# Reshaping a minibinder against an Aha1-like domain

The target was an Activator of Hsp90 ATPase homologue 1/2-like C-terminal domain-containing protein from Bacteroidota.

Target sequence: MDKETSKDALFIETIIHTSVEKVWEAWTEPTVIMKWFGSDPKGKVLSAKLDVRSGGSFEVVFKDADQTEHTCHGIYTEIEKLSKLTFTWHWKSEPGVESFIVLLLTEEGKSTKMQFEHRDFGNGSKHDYVKGWQSTFLKLKQLLEDNP

Starting minibinder, 94 residues: QYKLTEFEKRILRELEELEKELEKELEKKAKEEGRVPYPNSDEDDTYIMSKFTEEDYRLMRKLFFVRFLKRMIKRGKLSEESIKKYIKRYGLNV

In silico complex, binder last:
């Protein structure tokens, strides 16, 4: 009964060696999103539009090195400045598929503990979310730790 | 340096006990299912957990919020009202 692995969710926890203000900025400022977002190390963000308020929307358009274009978008649901950001997650390529993200940030000395949950992404999505977020967060860490 | 209230001291003690219990249970379940045990490392590696049963997910989600709440309380970042709200919302029963 309890051996079924049917829950579509992942959790990522990491330490980023920069201030909580810088990590928050990286998630909430379009100009910073433009520098790191996307799983392809050779990819490029084409646009980022973020209305960071409860009920506000976001859209990020980016491409891989092979020119495949991706559009993600969603709605912010809860915002606690410097500590909590929650939002829905959608891909333009997968209409009708809605998932949910919880981002939690806490200070740890001069560093930031980043806790991330992505849930309800479904069996039907073609995205490899574990590998995708791993690659994406490696870029985030490199950006922030090279420019603390 | 932030000075904890008596309420916060009590809640932190209970959250620390709950965290230990959740970590132990998740570690036991990961071992039984042949997954890498859930780490409690202080190192700054990235840890990714996926492939949950419904029960494992509920335990992990509690642990996720227990860790956040402990850190926020220690830093004086939450009012007593907010602490009580989180406890109720995530079923922490402390």
């Amino acid at each position: 009964m309890d051996k079924e692995t049917s829950k579509d969710a992942l959790f990522i926890e990491t330490i980023i060696h920069t201030s909580v203000e810088k990590v928050w900025e990286a998630w909430t400022e379009p100009t910073v999103i433009m520098k790191w977002f996307g799983s392809d190390p050779k990819g490029k963000v084409l646009s980022a539009k973020l209305d960071v308020r409860s009920g506000g929307s976001f859209e990020v358009v980016f491409k891989d090195a092979d020119q495949t274009e991706h559009t993600c978008h969603g709605i912010y649901t809860e915002i606690e400045k410097l500590s909590k950001l929650t939002f829905t997650w959608h891909w333009k390529s997968e209409p009708g598929v809605e998932s949910f993200i919880v981002l939690l940030l806490t200070e740890e000395g001069k560093s930031t503990k980043m806790q991330f949950e992505h849930r309800d992404f479904g069996n039907g999505s073609k995205h490899d979310y574990v590998k995708g977020w791993q690659s994406t967060f490696l870029k985030l860490k490199q950006l922030l730790e090279d420019n603390p | 340096q932030y000075k904890l209230t008596e309420f916060e001291k009590r809640i932190l003690r209970e959250l620390e006990e709950l965290e230990k219990e959740l970590e132990k249970e998740l570690e036991k379940k990961a071992k039984e299912e042949g997954r890498v045990p859930y780490p409690n490392s202080d190192e700054d590696d990235t840890y990714i957990m996926s492939k949950f049963t419904e029960e494992d997910y509920r335990l992990m989600r509690k642990l996720f919020f227990v860790r956040f709440l402990k850190r926020m309380i220690k830093r004086g970042k939450l009012s007593e009202e907010s602490i009580k709200k989180y406890i109720k919302r995530y079923g922490l029963n402390v």

The site covered the edge and face of a target β-sheet. A short binder strand, Y47 to S50, paired with the edge at target F11 and E13. The binder's second helix lay across the face, over target F11, V102, L104 and T106, while its third helix met the charged target residues E78, E80 and K84.

All structures and outcomes here came from computation, not from experiment. Each set of replacements was made in the working design, meaning the best binder so far, initially the starting sequence.

## 1. F52→W, F64→M, R71→F

Loop residue F52 touched target K7 and F11. In the second helix, F64 nestled among target F11, V102, L104 and Q115 to E117, while R71 touched target T106 and K113 and paired with target E108.

Predicted affinity was far lower. W52 left target F11, M64 lost target F116 and a hydrogen bond to target Q115, and F71 rested on target T106 and E107. Flexible methionine may have filled the broad site less well than a ring.

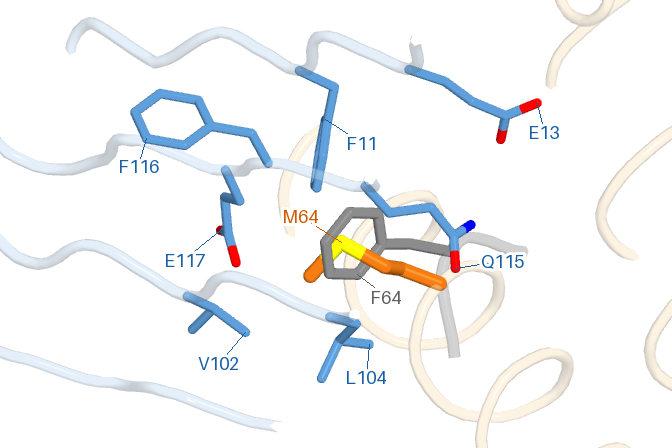
F64→M among target F11, V102, L104 and Q115, with the old side chain gray, the new one orange and target residues blue. In every panel, a dashed line is a polar contact in that particular model; only those that persist from model to model count as bonds in the text.

## 2. E54→R, R61→Q

In the second helix, E54 lay against target K7, and R61 touched target F11 and formed a salt bridge with target E117.

This was a much poorer predicted binder, with no reliable placement on the target. Arginine near target K7 could have been repelled, and neutral glutamine could not preserve a salt bridge.

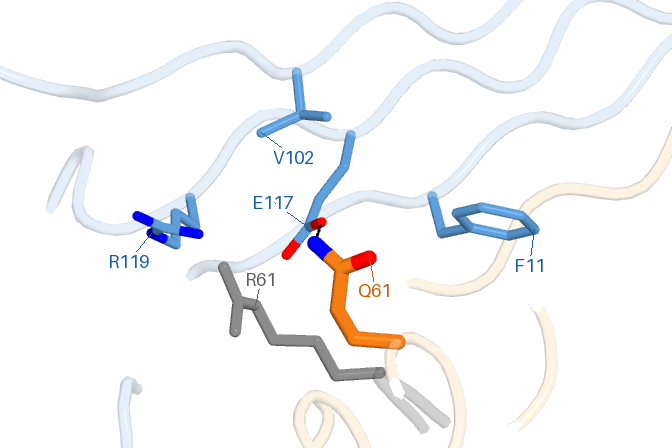
R61→Q beside target F11, E117 and R119.

## 3. I48→V, F64→L, F68→V, R71→N

Strand residue I48 contacted target I12, V130 and Q134. F64, F68 and R71 lined the sheet's face, with F68 on target S83, L104 and T106.

The replacements were predicted to impair binding severely, leaving the bound arrangement uncertain. All four shortened a contacting side chain, so together they probably left the interface underfilled.

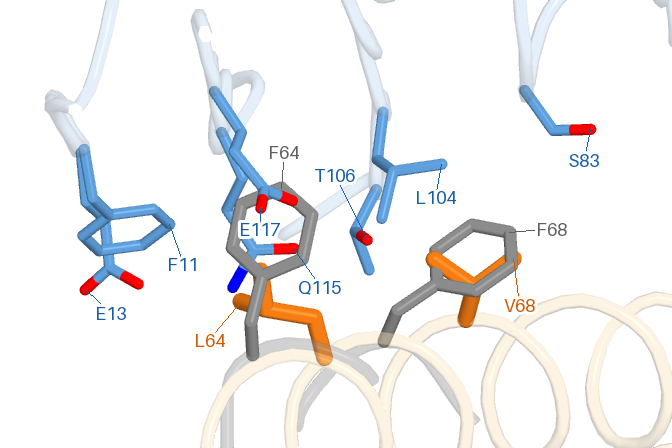
F64→L and F68→V over target F11, L104 and T106.

## 4. I48→Y, R61→H, Y86→F

I48 sat between target strand residue I12 and the target helix, and R61 paired with target E117. Y86, in the third helix, hydrogen-bonded to target E80.

Predicted affinity fell sharply. The binder shifted and lost its backbone pairing with target E13. Y48 retained only target V130, H61 hydrogen-bonded to target E117, and F86, lacking a hydroxyl, made no lasting contact. Tyrosine may have been too bulky at 48 for the strand to stay seated.

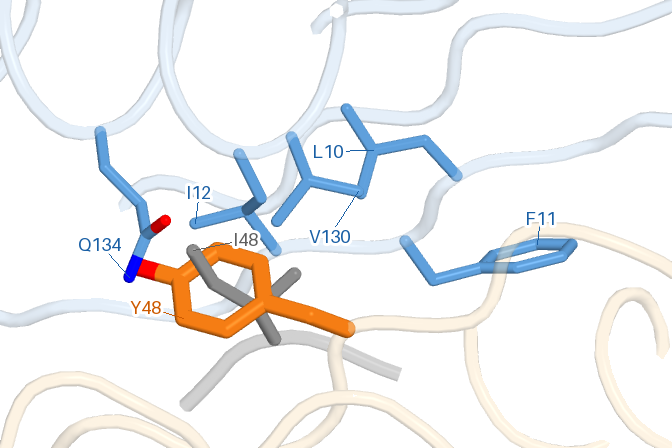
I48→Y near target I12, V130 and Q134.

## 5. M49→A, F52→M, E54→Y, F64→N

Strand residue M49 joined F52 and F64 around target F11, while E54 touched target K7.

The result was a far poorer predicted binder whose position could not be established. Small alanine and polar asparagine likely stripped hydrophobic cover from target F11.

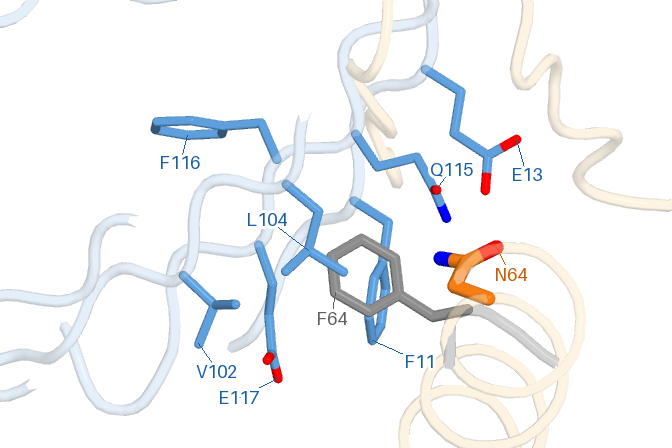
F64→N, superimposed on the earlier design's pose, with target F11, V102 and L104.

## 6. F68→Q, M72→F

One helical turn apart, F68 and M72 shared target S83 and T106, and F68 also reached target L104.

Binding was predicted to be greatly impaired, and no dependable complex emerged. Glutamine was plausibly a poor partner for the target leucine, and a rigid ring at 72 may not have fitted where methionine had.

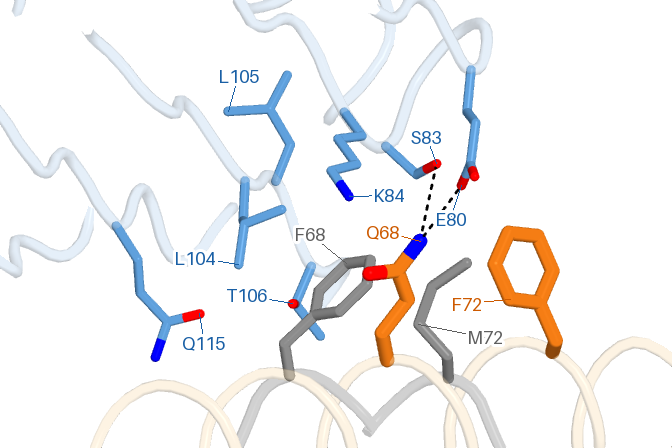
F68→Q and M72→F beside target S83, L104 and T106.

## 7. K51→R, F64→I, F68→Q, K77→S

Loop residue K51 grazed target T5 and A9, and K77, in another loop, grazed target E107. F64 and F68 covered the sheet around target L104.

Predicted affinity was much lower, and the new contacts could not be trusted. Losing both central rings seemed a likelier cause than changing the peripheral lysines.

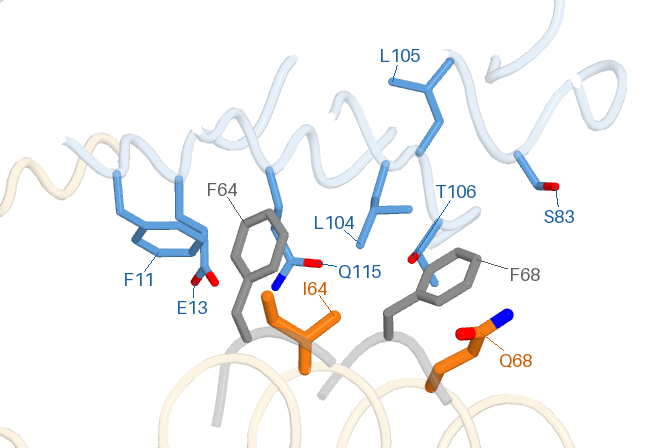
F64→I and F68→Q with target F11, L104 and T106.

## 8. E33→F, E55→K, Y57→E

Neither E33, in the first helix, nor E55, in the second, consistently touched the target. Y57 lay against target K7, A9 and F11 and hydrogen-bonded to target E117.

This design was a poorer predicted binder. E57 still touched target A9 and F11 but brought negative charge near target E117 and D120, suggesting repulsion. Binder F64 lost target V102, L104 and E117, while F33 and K55 found no steady partners.

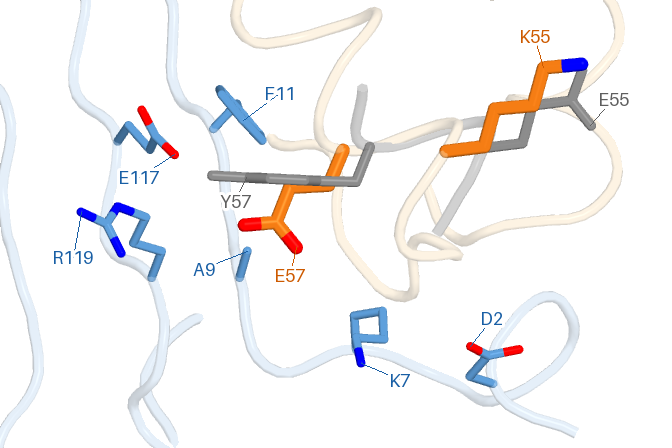
Y57→E and E55→K, shown with target K7, A9, F11 and E117.

## 9. Y38→L, F52→L, F68→E

Loop residue Y38 had no regular target partner. F52 rested on target F11, and F68 on target S83, L104 and T106.

The set was predicted to impair binding heavily and gave no settled pose. Burying glutamate's charge against target L104 was one plausible cost.

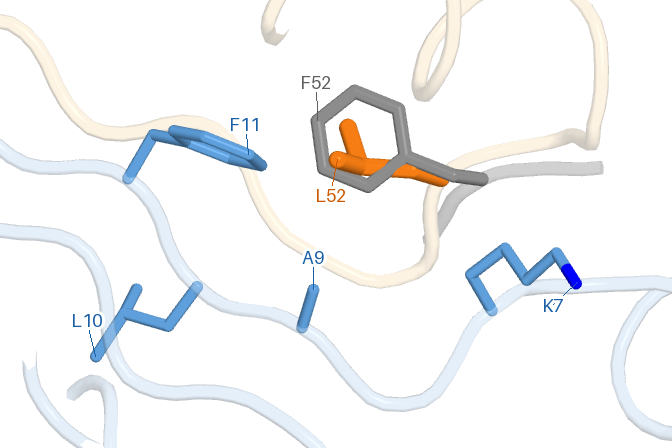
F52→L beside target K7, A9 and F11.

## 10. S41→P, M60→A, F68→Y

The starting sequence was still the working design. Its loop residue S41 made no persistent contact, second-helix M60 touched target F11, and F68 covered target S83, L104 and T106.

Predicted affinity was higher, and this became the working design. Y68 retained target L104 and T106, A60 still reached target F11, and P41 brushed target K113. Binder D45 gained a backbone hydrogen bond with target I15. Proline may have steadied the loop while tyrosine preserved aromatic packing, but their contributions were not separated.

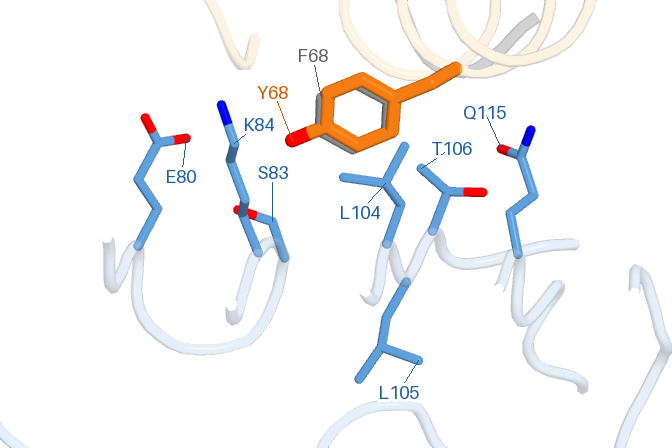
F68→Y among target E80, S83, L104 and T106.

## 11. Y47→F, Y68→R, R89→L

Y47 engaged target E13 through both backbone and side chain. Y68 covered target L104 and T106, and third-helix R89 formed a salt bridge with target E78.

The design was a much poorer predicted binder, without a credible bound position. Trading a ring for a charge over target L104 may have compounded the loss of a hydroxyl at 47 and a salt bridge at 89.

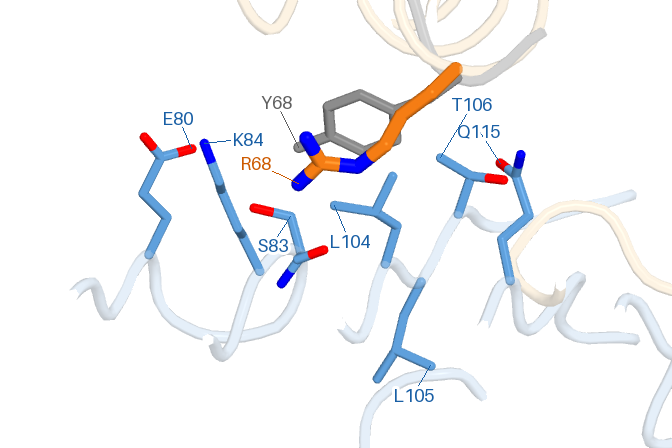
Y68→R, overlaid on the earlier design's pose, near target S83, K84 and L104.

## 12. A60→I, R67→A, R71→E, R75→I

Along the second helix, A60 touched target F11, R67 skimmed target E13 and Q115, R71 contacted target T106, K113 and Q115, and R75 paired with target E107.

Predicted affinity dropped steeply. I60 kept target F11 and E71 kept target T106, but A67 and I75 made only glancing contacts. Removing three arginines and adding a glutamate probably suited this acidic part of the target poorly.

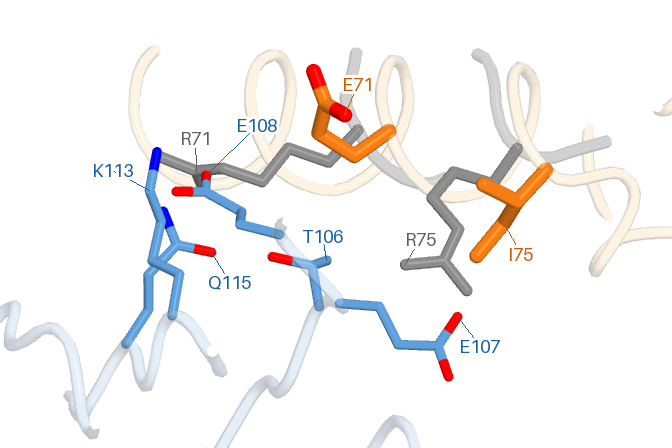
R71→E and R75→I near target T106, E107 and E108.

## 13. Y57→H, F65→I, R89→K

Y57 spanned target K7, A9, F11 and E117. Second-helix F65 covered target V102 and L104, and R89 paired with target E78.

These replacements were predicted to impair binding greatly, and the docking was unresolved. Although they looked conservative, histidine and isoleucine may have lacked the reach of the larger rings.

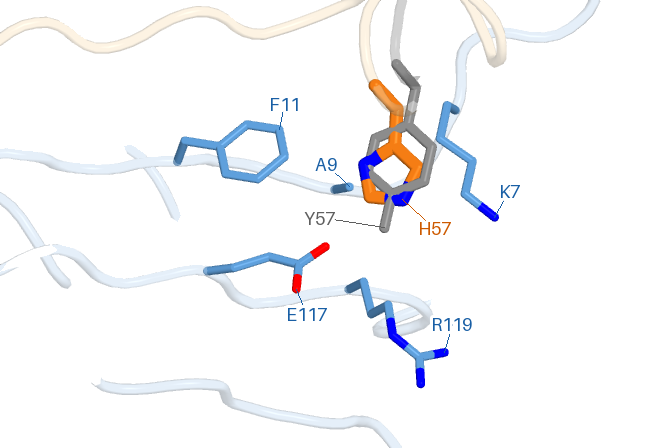
Y57→H, placed on the earlier design's pose, with target K7, A9, F11 and E117.

## 14. T53→I, R71→W

Loop residue T53 lightly touched target K7. R71 lay against target T106 and the similarly charged K113, and hydrogen-bonded to target Q115.

Predicted affinity was lower. W71 kept only target T106, and I53 grazed target K3 and T5. Binder Y68 gained a hydrogen bond to target S83, while binder T46 lost one to target K141. These mixed changes did not clearly explain the result.

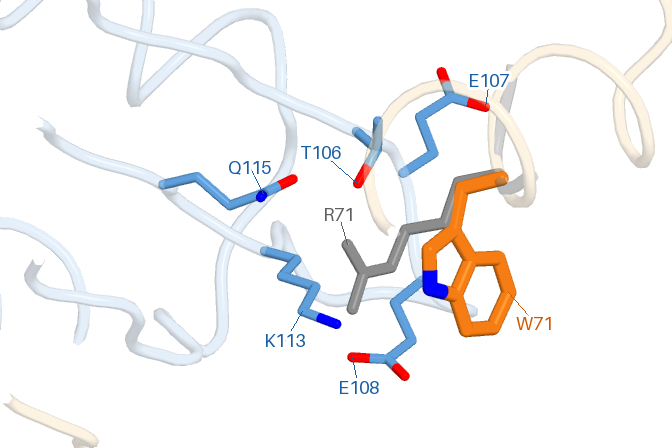
R71→W beside target T106, K113 and Q115.

## 15. T46→I, R71→G

T46, just before the binder strand, hydrogen-bonded to target T14 and K141. R71 still contacted target T106, K113 and Q115.

The pair was predicted to improve binding and entered the working design. I46 settled against target F137, L138 and K141, while G71 scarcely reached target T106. Binder Y68 gained its bond to target S83, and binder D45 lost its bond to target I15. New hydrophobic packing at 46 was a plausible benefit. Relieving repulsion from target K113 may also have helped, although every earlier design that replaced R71 had fared worse.

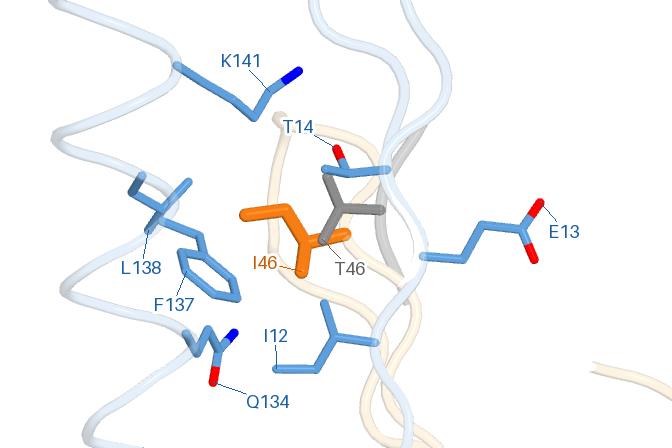
T46→I with target T14, F137, L138 and K141.

## 16. F52→P, M72→L, R75→E

F52 bonded to the backbone of target K7 and touched target A9 and F11. M72 rested on target S83 and T106, and R75 formed a salt bridge with target E107.

This was a far poorer predicted binder, with no trustworthy geometry. Reversing the charge facing target E107 could have turned attraction into repulsion, though that replacement was not tested alone.

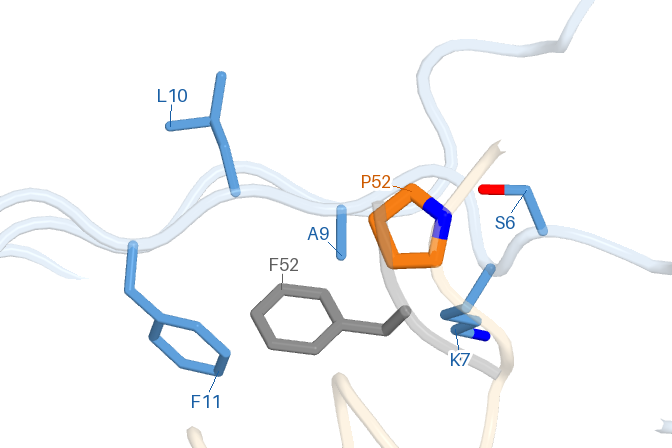
F52→P, mapped onto the earlier design's pose, beside target K7, A9 and F11.

## 17. Y47→Q, M49→L, K51→N, F52→P

Y47 and M49 paired with the backbone of target E13 and F11, respectively. K51 skimmed target S6 and A9, and F52 contacted target K7, A9 and F11.

Predicted affinity was higher, and all four replacements were kept. Q47 and L49 preserved the strand pairing, N51 added hydrogen bonds to the backbone of target K7 and A9, and P52 lay against both while retaining the backbone bond to target K7. Asparagine and proline may have fitted the loop more closely to the sheet's edge. Because F52→P also appeared in design 16, that loss more likely arose at 72 or 75, unless proline needed its new neighbours.

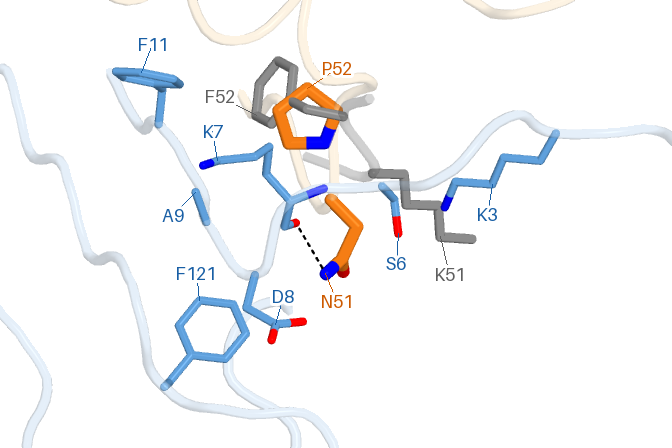
F52→P and K51→N alongside target K7, D8 and A9.

## What the predictions favored

Design 17 was the best overall and a far better predicted binder than the start, with a confidently modelled interface. It combined the replacements from designs 10, 15 and 17.

Final sequence: QYKLTEFEKRILRELEELEKELEKELEKKAKEEGRVPYPNPDEDDIQILSNPTEEDYRLARKLFFVRYLKGMIKRGKLSEESIKKYIKRYGLNV

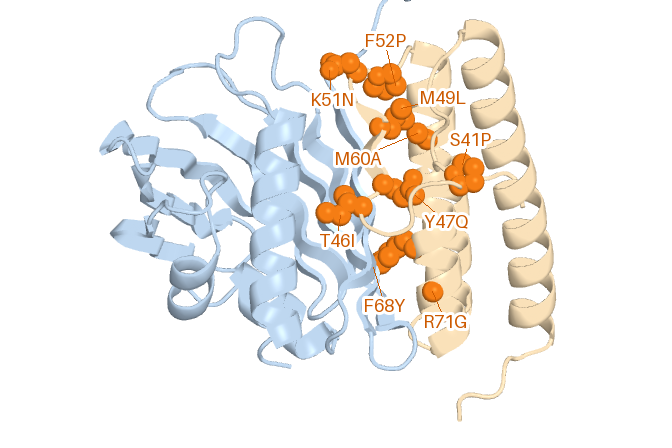
The whole final complex, with the target pale blue, the binder pale orange and side chains that differ from the start as orange spheres.

Replacements always came in groups, so preferences at single positions remained inferences. Along the sheet's edge, the predictions favored backbone pairing from binder positions 47, 49, 51 and 52 to target E13, F11, A9 and K7. Side chains there could change, with glutamine, leucine, asparagine and proline working together. Branched hydrophobic residues at binder 46 and 48 suited the target helix from V130 to K141.

On the sheet's face, the predictions favored aromatic rings at binder 57, 64, 65 and 68, covering target F11, L104 and T106. Every design that replaced F64 fared much worse, whereas tyrosine at 68 kept the ring and ultimately added hydrogen bonds to target E80 and S83. Small residues were accepted at binder 60 and 71, and methionine remained at 72.

Around the rim, the favored design placed binder R67, R75 and R89 opposite target E13, E107 and E78, with binder Y86 and Y90 hydrogen-bonding to target E80 and K84. The predictions argued against a bulky ring at 48, against smaller or charged substitutes for the central aromatics, and against acidic side chains facing target E107 or E117.